# Side-chain substitutions in a nanobody designed against a YlxR family protein

The starting design was a nanobody (VHH) modelled in complex with a YlxR family protein from Micrococcaceae. All structures and binding effects described here came from computation, not measurement.

Target sequence: MARTTREGGDGARMKLHQQRTCIGCRTITSKNELLRWVLNEGTPLRAVSLDLQGSAFGRGTWTHGTQKCVRQAVQRKAFARAFRSAVDDSQVVQEFTAYEDQLAARQQSGKHDESGSEI

Starting nanobody: QVQLVESGGGLVQPGGSLRLSCAASGFTFDEYAMIWVRQAPGKGPEWIAYITVLGKTYRDDSTKGRFTISRDNAKNTLYLQMTSLKPEDTALYYCARASPVSGGWDYRGPGTQVTVSS

Folding the sequences together gives this model.
Amino acid sequence: MARTTREGGDGARMKLHQQRTCIGCRTITSKNELLRWVLNEGTPLRAVSLDLQGSAFGRGTWTHGTQKCVRQAVQRKAFARAFRSAVDDSQVVQEFTAYEDQLAARQQSGKHDESGSEI
Amino acid sequence: QVQLVESGGGLVQPGGSLRLSCAASGFTFDEYAMIWVRQAPGKGPEWIAYITVLGKTYRDDSTKGRFTISRDNAKNTLYLQMTSLKPEDTALYYCARASPVSGGWDYRGPGTQVTVSS
């Protein structure tokens, strides 16, 4: 039996039936394949930030977790459109890139970082 | 539908070499970082090599110098070149698509068996 398996036993999430639009590429896909972005409520900067836990209160929007979709969302001013207001999306690409670097570095060590988690 | 299919495994003597392939379909391959993972009987999964979208590679220390990950984006194929194989390399080897959403990987293939034995 040889078919591609959705990761289910090593910290992976079960596929959800809920769908969202990626604001970078404008395609509809399962929410569990998208990153959530939120506004930092209560700051005058209205900065867009990554919500890795999916639990931040307030309005959210979604992109694929790829440089292409994240950069397209910024280039197309899609965050402002999604939040229906002026926003500060100037750090979005840098925040996503830093997250990617963190994940790659954990893989290179072959061990969890200080958090102790392993995929 | 995402599909990952590994090939190239088999029985090999200590000191031998193998080249594993992973054929990808159902997604835009060149937009994702990719991973080789192995799992020996009775052990948890162990990632062994990571390659970024642009081809930068990261390898686990225990296999450094013996295993080389590479990709051919035109063919939607990921490779693992293994040399100087040892009995402790015996495992099921599978490729996986890296996922910043999960913080690990979201899809993996069924794997190809590598057995290093006299």

Residues are numbered sequentially along each chain, not by an antibody scheme.

The nanobody's CDR3 and adjoining framework lay along the target's N-terminal loop, where binder Asp106 and Arg108 formed main-chain hydrogen bonds with target Glu7 and Thr5, respectively. Earlier in CDR3, Pro100 rested against target Gly65, Phe96 and Tyr99, and binder Val101 against target Glu33, Leu34 and Leu35. CDR1 met target Thr66 and Lys68, while binder Trp47, Tyr50 and Tyr58 lined the target helix bearing Ala104, Gln107 and Gln108.

Each trial made substitutions in the best nanobody so far, termed the parent, and was judged against it.

## Trial 1. Glu31Gly/Val101Ile/Asp106Glu

Glu31Gly/Val101Ile/Asp106Glu produced a large predicted loss of binding. Glycine removed the CDR1 carboxylate that had formed a salt bridge with target Lys68, while the other substitutions enlarged CDR3 residues contacting target Glu33 to Leu35 and Glu7. The variant could not be placed reliably on the target, and the individual effects were inseparable.

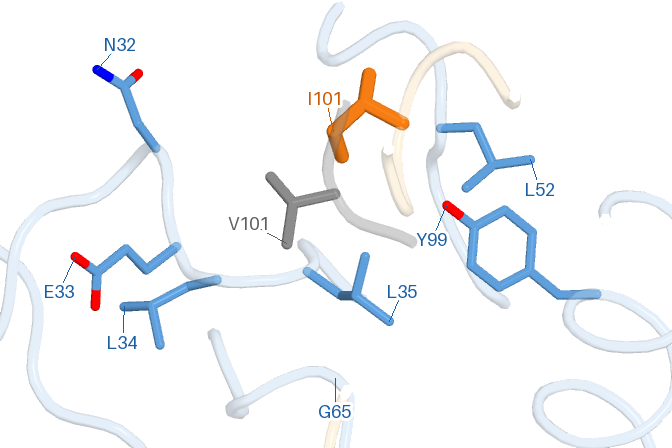
Val101Ile near target Glu33, Leu34 and Leu35, with the old side chain in gray, the new one in orange and target residues in blue. Only one of the repeated predictions is pictured each time, with dashes for its possible hydrogen bonds; some don't hold up in repeat predictions, and the text doesn't count them.

## Trial 2. Ser99Arg

Ser99Arg led to a large predicted loss. In the parent, this CDR3 serine only grazed target Leu103. A long, charged arginine may have been hard to accommodate there, although no dependable model of the complex emerged to show it.

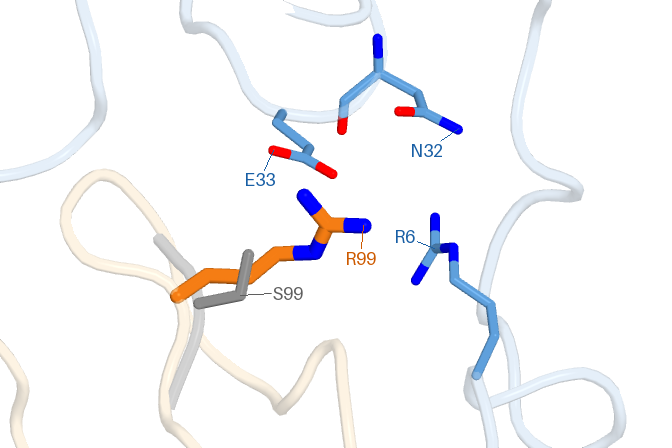
Ser99Arg, overlaid on the parent's pose, with target Arg6, Asn32 and Glu33.

## Trial 3. Glu31Asp

With Glu31Asp, the predicted loss was severe. Aspartate retained the charge that had paired with target Lys68, on a side chain one methylene shorter. Reach may have mattered in this parent, but the variant's placement was too uncertain to confirm that.

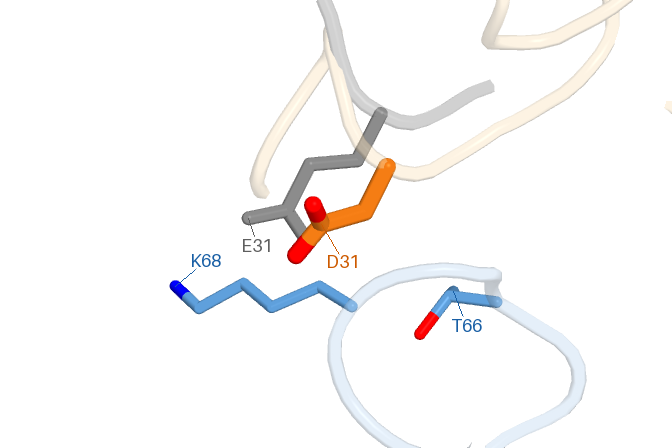
Glu31Asp beside target Thr66 and Lys68.

## Trial 4. Ser102Arg

A large predicted loss followed Ser102Arg. The CDR3 serine had made no persistent contact with the target, and the bulkier, positively charged variant had no well-defined binding mode. The contacts therefore did not explain the result.

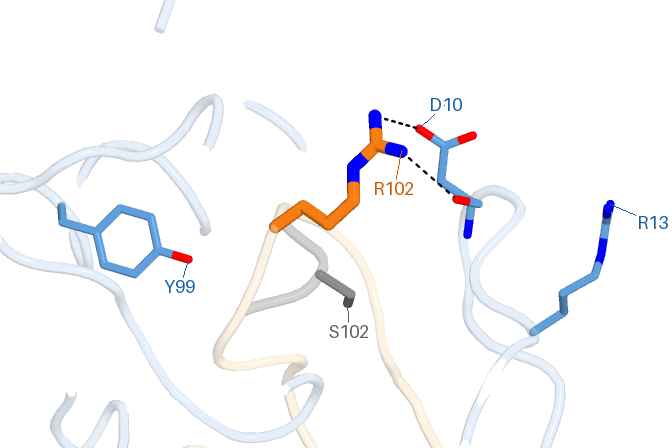
Ser102Arg with target Asp10, Arg13 and Tyr99.

## Trial 5. Phe29Leu/Gly104Glu/Asp106Glu

Phe29Leu/Gly104Glu/Asp106Glu incurred a heavy predicted loss. Of the original residues, only Asp106 had consistently engaged the target, through a main-chain bond to Glu7 that glutamate could in principle retain. Altered CDR1 packing or CDR3 shape was thus a possible cause, but no trustworthy complex was obtained.

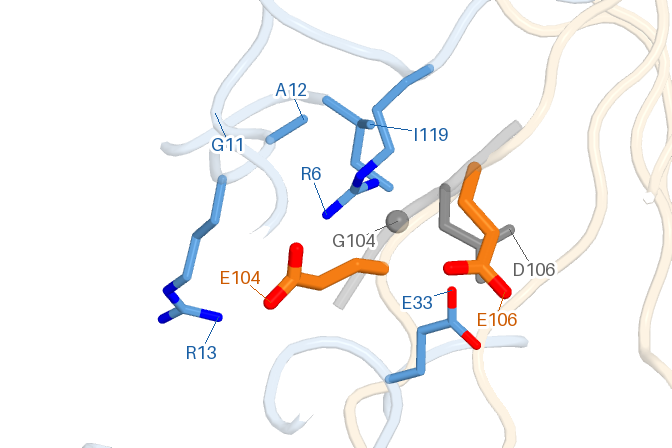
Gly104Glu and Asp106Glu, superimposed on the parent's pose, near target Arg6, Arg13 and Glu33.

## Trial 6. Tyr58Arg

Tyr58Arg resulted in a large predicted loss. This CDR2 tyrosine had lain against Ala104 and Gln108 of the target helix. A flexible, charged arginine plausibly covered that surface less well than a flat ring, though its own contacts could not be established.

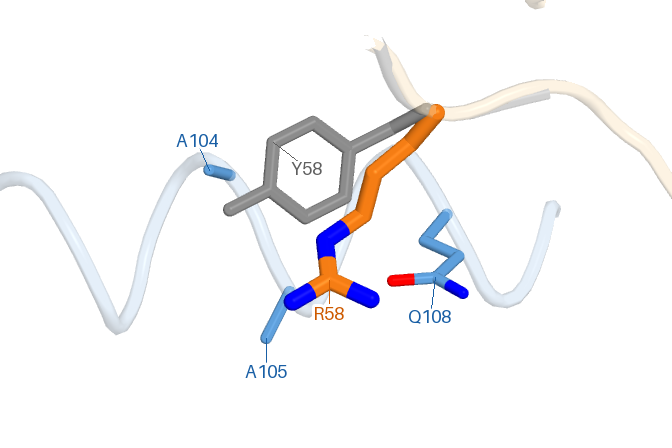
Tyr58Arg, laid onto the parent's pose, beside target Ala104, Ala105 and Gln108.

## Trial 7. Tyr32Lys/Gly103Phe/Trp105Leu

For Tyr32Lys/Gly103Phe/Trp105Leu, a large loss was predicted. The substitutions removed aromatic rings that had met target Thr66 and Glu7, and added one where glycine had brushed target Tyr99 and Leu103. With the resulting pose uncertain, lost packing could not be distinguished from new crowding.

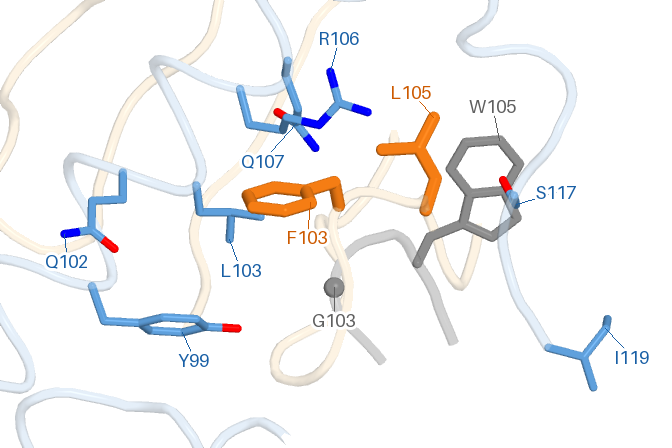
Gly103Phe and Trp105Leu with target Tyr99, Leu103, Arg106 and Ile119.

## Trial 8. Tyr58Asn

Tyr58Asn brought a large predicted loss. The small amide replaced the ring facing target Ala104 and Gln108, and the nanobody's position became uncertain. Since arginine had also fared poorly, this helical surface appeared to favor an aromatic partner.

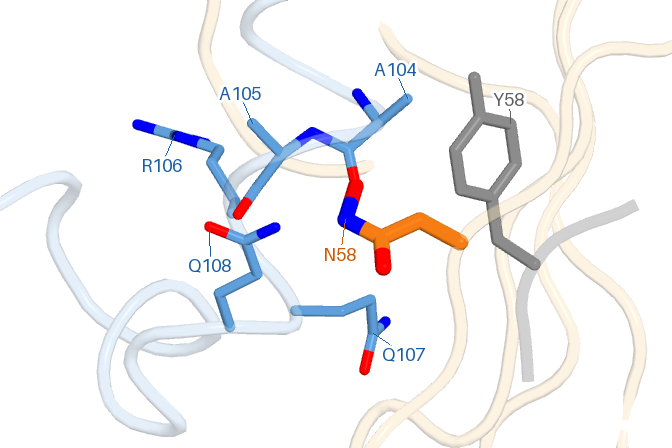
Tyr58Asn alongside target residues Ala104 to Gln108.

## Trial 9. Trp105Pro

Trp105Pro caused a steep predicted loss. The CDR3 tryptophan had both leaned against and hydrogen-bonded to target Glu7. Proline offers little surface, donates no hydrogen bond and constrains the backbone, any of which might have mattered; no reliable geometry was available to decide.

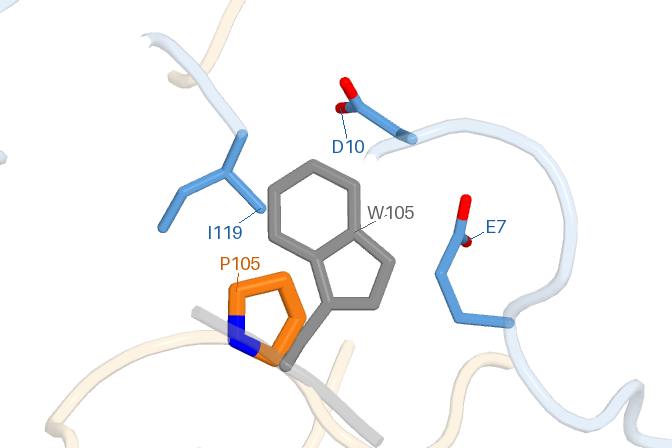
Trp105Pro, overlaid on the parent's pose, near target Glu7, Asp10 and Ile119.

## Trial 10. Ala33Ser/Val53Ile/Trp105Tyr

The predicted loss from Ala33Ser/Val53Ile/Trp105Tyr was large. Ala33 in CDR1 and Val53 in CDR2 had lacked stable target contacts, whereas Trp105 had engaged target Glu7. All the substitutions were chemically conservative, and the poorly defined complex gave no grounds for blaming any one.

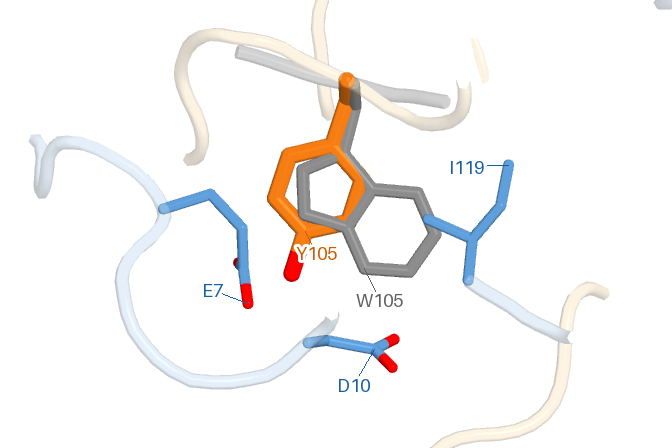
Trp105Tyr, placed in the parent's pose, with target Glu7, Asp10 and Ile119.

## Trial 11. Gly104Leu/Asp106Asn/Tyr107Asp

Gly104Leu/Asp106Asn/Tyr107Asp gave a large predicted loss. Binder Tyr107 had rested on target Thr4 and Arg6 and hydrogen-bonded to target Glu33. Aspartate removed that ring and may have repelled the glutamate. The variant's orientation was unresolved, however, and the other CDR3 substitutions could also have contributed.

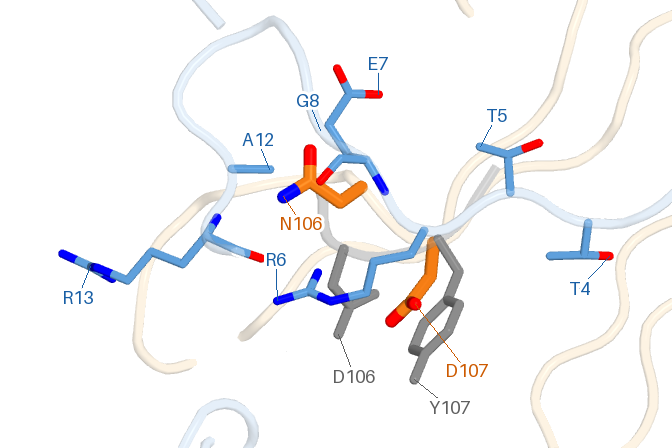
Asp106Asn and Tyr107Asp, superimposed on the parent's pose, beside target Thr4, Arg6 and Glu7.

## Trial 12. Tyr32Thr

Tyr32Thr was predicted to cause a large loss. The CDR1 tyrosine had contacted Thr66 in a target loop. The short, branched threonine may have failed to span that distance, an inference made without a credible model of the new interface.

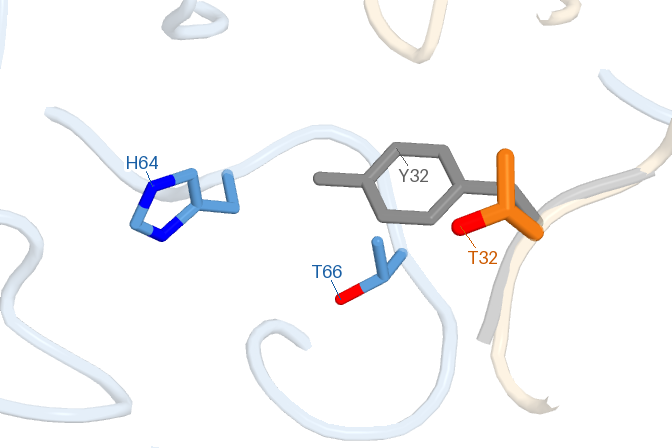
Tyr32Thr, laid onto the parent's pose, near target His64 and Thr66.

## Trial 13. Phe29Ile/Gly103Phe/Asp106Gln

Phe29Ile/Gly103Phe/Asp106Gln showed a large predicted loss, leaving the starting design as the parent. As in trial 7, phenylalanine replaced a glycine close to target Tyr99 and Leu103, and the complex became ill-defined. Crowding was plausible, but could not be separated from the change in CDR1 or the removal of charge at binder position 106.

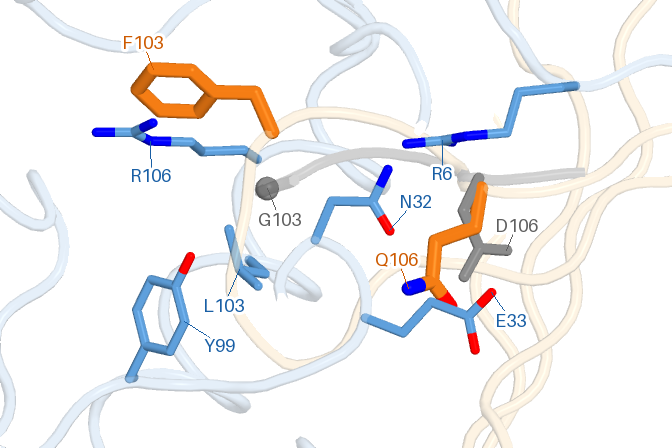
Gly103Phe and Asp106Gln, overlaid on the parent's pose, with target Arg6, Glu33, Tyr99 and Leu103.

## Trial 14. Ala33Gly/Pro100Leu/Trp105Tyr

Ala33Gly/Pro100Leu/Trp105Tyr produced a large predicted gain and became the parent. Binder Leu100 kept proline's contacts with target Phe96 and Tyr99, including the backbone hydrogen bond to the latter, and exchanged target Gly65 for Glu100. Binder Tyr105 still lay against target Glu7, without tryptophan's hydrogen bond.

Target Glu100 also drew in other binder residues: Gly33 touched it lightly, Thr52 settled against it, and Tyr50 gained packing and a hydrogen bond there while leaving target Gln107. Leucine's larger, more flexible hydrocarbon chain may have suited the aromatic face of the helix, and removing the alanine methyl may have allowed a closer approach. No variant isolated these contributions.

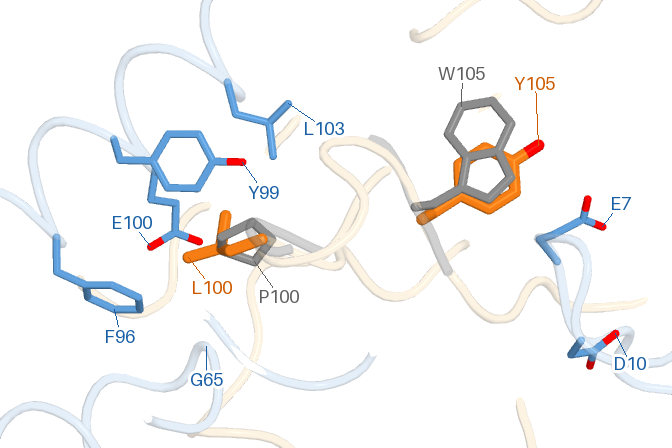
Pro100Leu and Trp105Tyr with target Glu7, Phe96, Tyr99 and Glu100.

## Trial 15. Val53Ile/Leu54Pro/Leu100Glu

A large predicted loss accompanied Val53Ile/Leu54Pro/Leu100Glu. In the parent, binder Val53 met target Gln67 and made a backbone hydrogen bond to target Glu100, while binder Leu54 skimmed target Gln67 and Thr97. Proline may have distorted this part of CDR2. Leu100Glu also introduced a carboxylate where leucine had faced target Phe96, Tyr99 and the acidic Glu100, probably a poor match. Neither explanation could be checked, because the variant had no reliable placement.

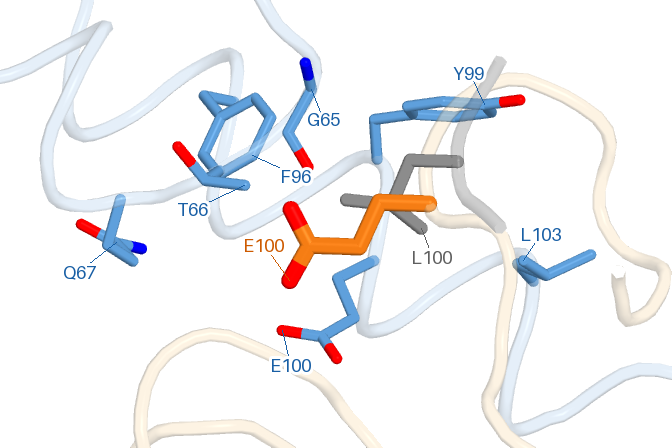
Leu100Glu, placed in the parent's pose, near target Phe96, Tyr99 and Glu100.

## Trial 16. Ser102Arg

Ser102Arg yielded a predicted gain and was carried forward. Where serine had made no lasting contact, arginine hydrogen-bonded to the backbone of target Glu7, a role suited to its long reach and donor groups. Elsewhere, binder Arg59 gained a backbone hydrogen bond to target Gln108, and binder Arg108 lost a salt bridge with target Glu7. The contrast with trial 4 suggested that arginine's benefit depended on the substitutions adopted in trial 14.

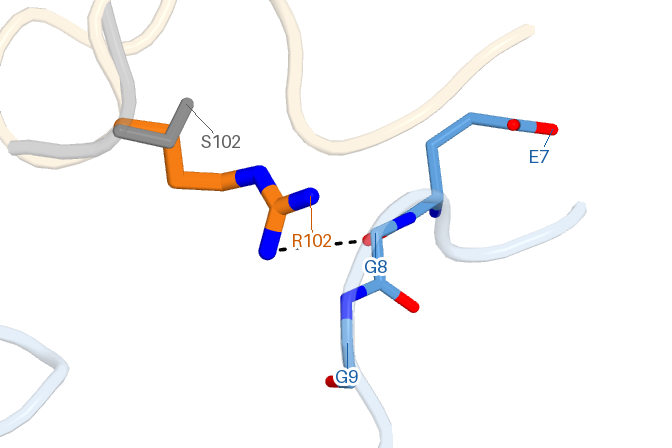
Ser102Arg beside target Glu7, Gly8 and Gly9.

## Trial 17. Glu31Asp

Glu31Asp left predicted binding essentially unchanged and was not retained. Glutamate had rested against target Lys68, whereas aspartate contacted target Thr66. This parent lacked the starting design's salt bridge to Lys68, which may explain why shortening the side chain mattered so much less than in trial 3.

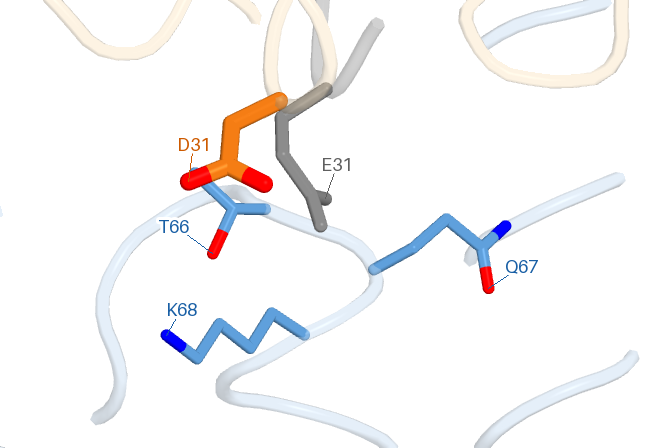
Glu31Asp with target Thr66, Gln67 and Lys68.

## Trial 18. Arg59Ser

Arg59Ser gave neither an appreciable predicted gain nor a loss, so the parent was kept. This CDR2 residue's backbone hydrogen bond to target Gln108 gave way to a glancing contact, and binder Arg108 ceased to lie against target Glu7. Both interactions appeared dispensable in this setting.

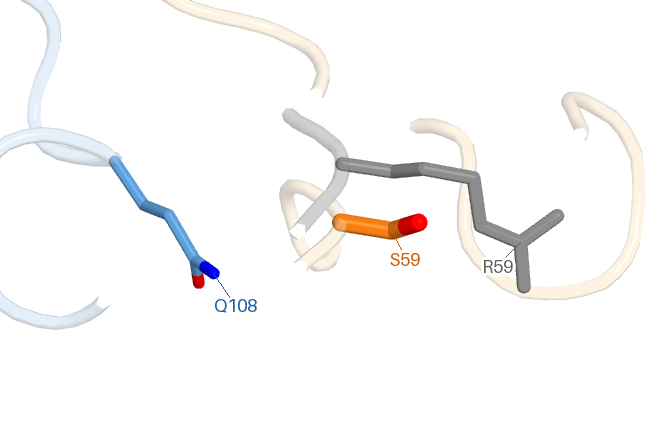
Arg59Ser next to target Gln108.

## Trial 19. Tyr50Lys

Tyr50Lys led to a large predicted loss. The CDR2 tyrosine had hydrogen-bonded to target Glu100 and covered Glu100, Leu103 and Ala104. Despite its complementary charge, lysine formed no salt bridge with that glutamate; it bonded to the backbone of target Leu103 and kept contact with Ala104.

Nearby, binder Trp47 shifted from target Gln107 to Gln108, and binder Val53 gained packing against target Glu100. Binder Tyr58 lost contact with target Asp101, and binder Arg59 lost its bond to target Gln108. Charge apparently could not replace a ring that covered the helix while positioning a hydroxyl group.

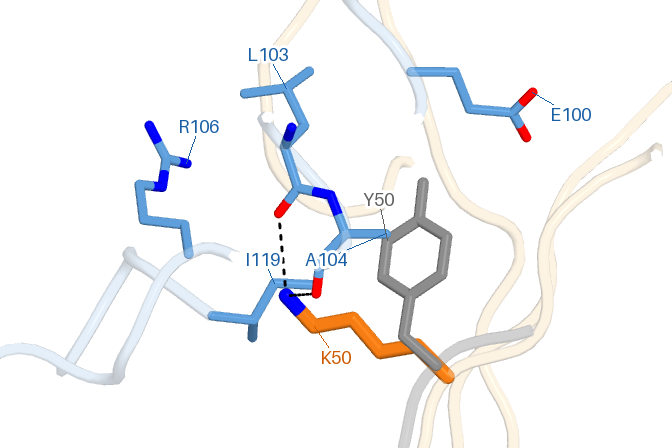
Tyr50Lys with target Glu100, Leu103 and Ala104.

## The resulting design and the target's preferences

The best design came from trial 16 and carried Ala33Gly/Pro100Leu/Ser102Arg/Trp105Tyr. It showed a large predicted gain over the start, with an interface modelled at moderate confidence.

Final nanobody: QVQLVESGGGLVQPGGSLRLSCAASGFTFDEYGMIWVRQAPGKGPEWIAYITVLGKTYRDDSTKGRFTISRDNAKNTLYLQMTSLKPEDTALYYCARASLVRGGYDYRGPGTQVTVSS

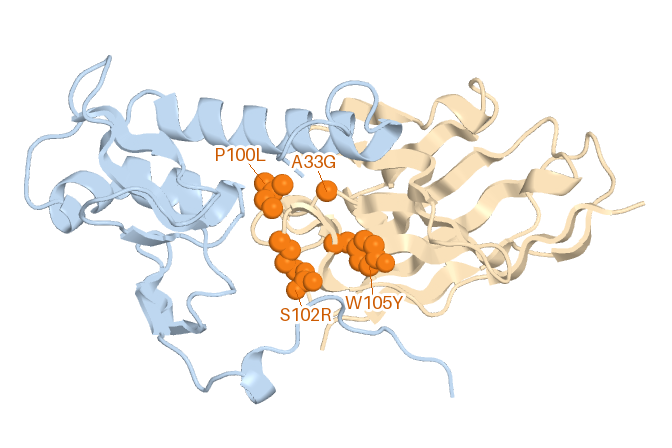
The final complex, with the target in pale blue, the binder in pale orange and side chains differing from the start as orange spheres.

The predictions favored a binder that covered the target helix from Phe96 to Gln108 while holding the N-terminal loop. On the helix, they preferred tyrosine at binder position 50, hydrogen-bonded to target Glu100, and another at 58, over target Ala104 and Gln108. Hydrophobic Leu100 in the binder, facing target Phe96 and Tyr99, was favored as part of a set with Gly33 and Tyr105.

The N-terminal loop was held by backbone hydrogen bonds involving binder Leu4, Asp106 and Arg108, by aromatic side chains at 105 and 107, and by Arg102, which helped only once that set was present. Binder Tyr32 supplied a ring against target Thr66, and binder Val101 a compact nonpolar contact with target Glu33 to Leu35.

The predictions argued against replacing the binder's tyrosines at 32, 50 and 58 with small polar or basic residues, and against arginine at 99 or proline at 105. Bulk at 103 or 104 and acids at 100 or 107 were disfavored less certainly, having been tested only in combinations. Aspartate at 31 and serine at 59 were tolerated in the final design. Since identical substitutions fared differently in different parents, each preference applied most securely to the background in which it was computed.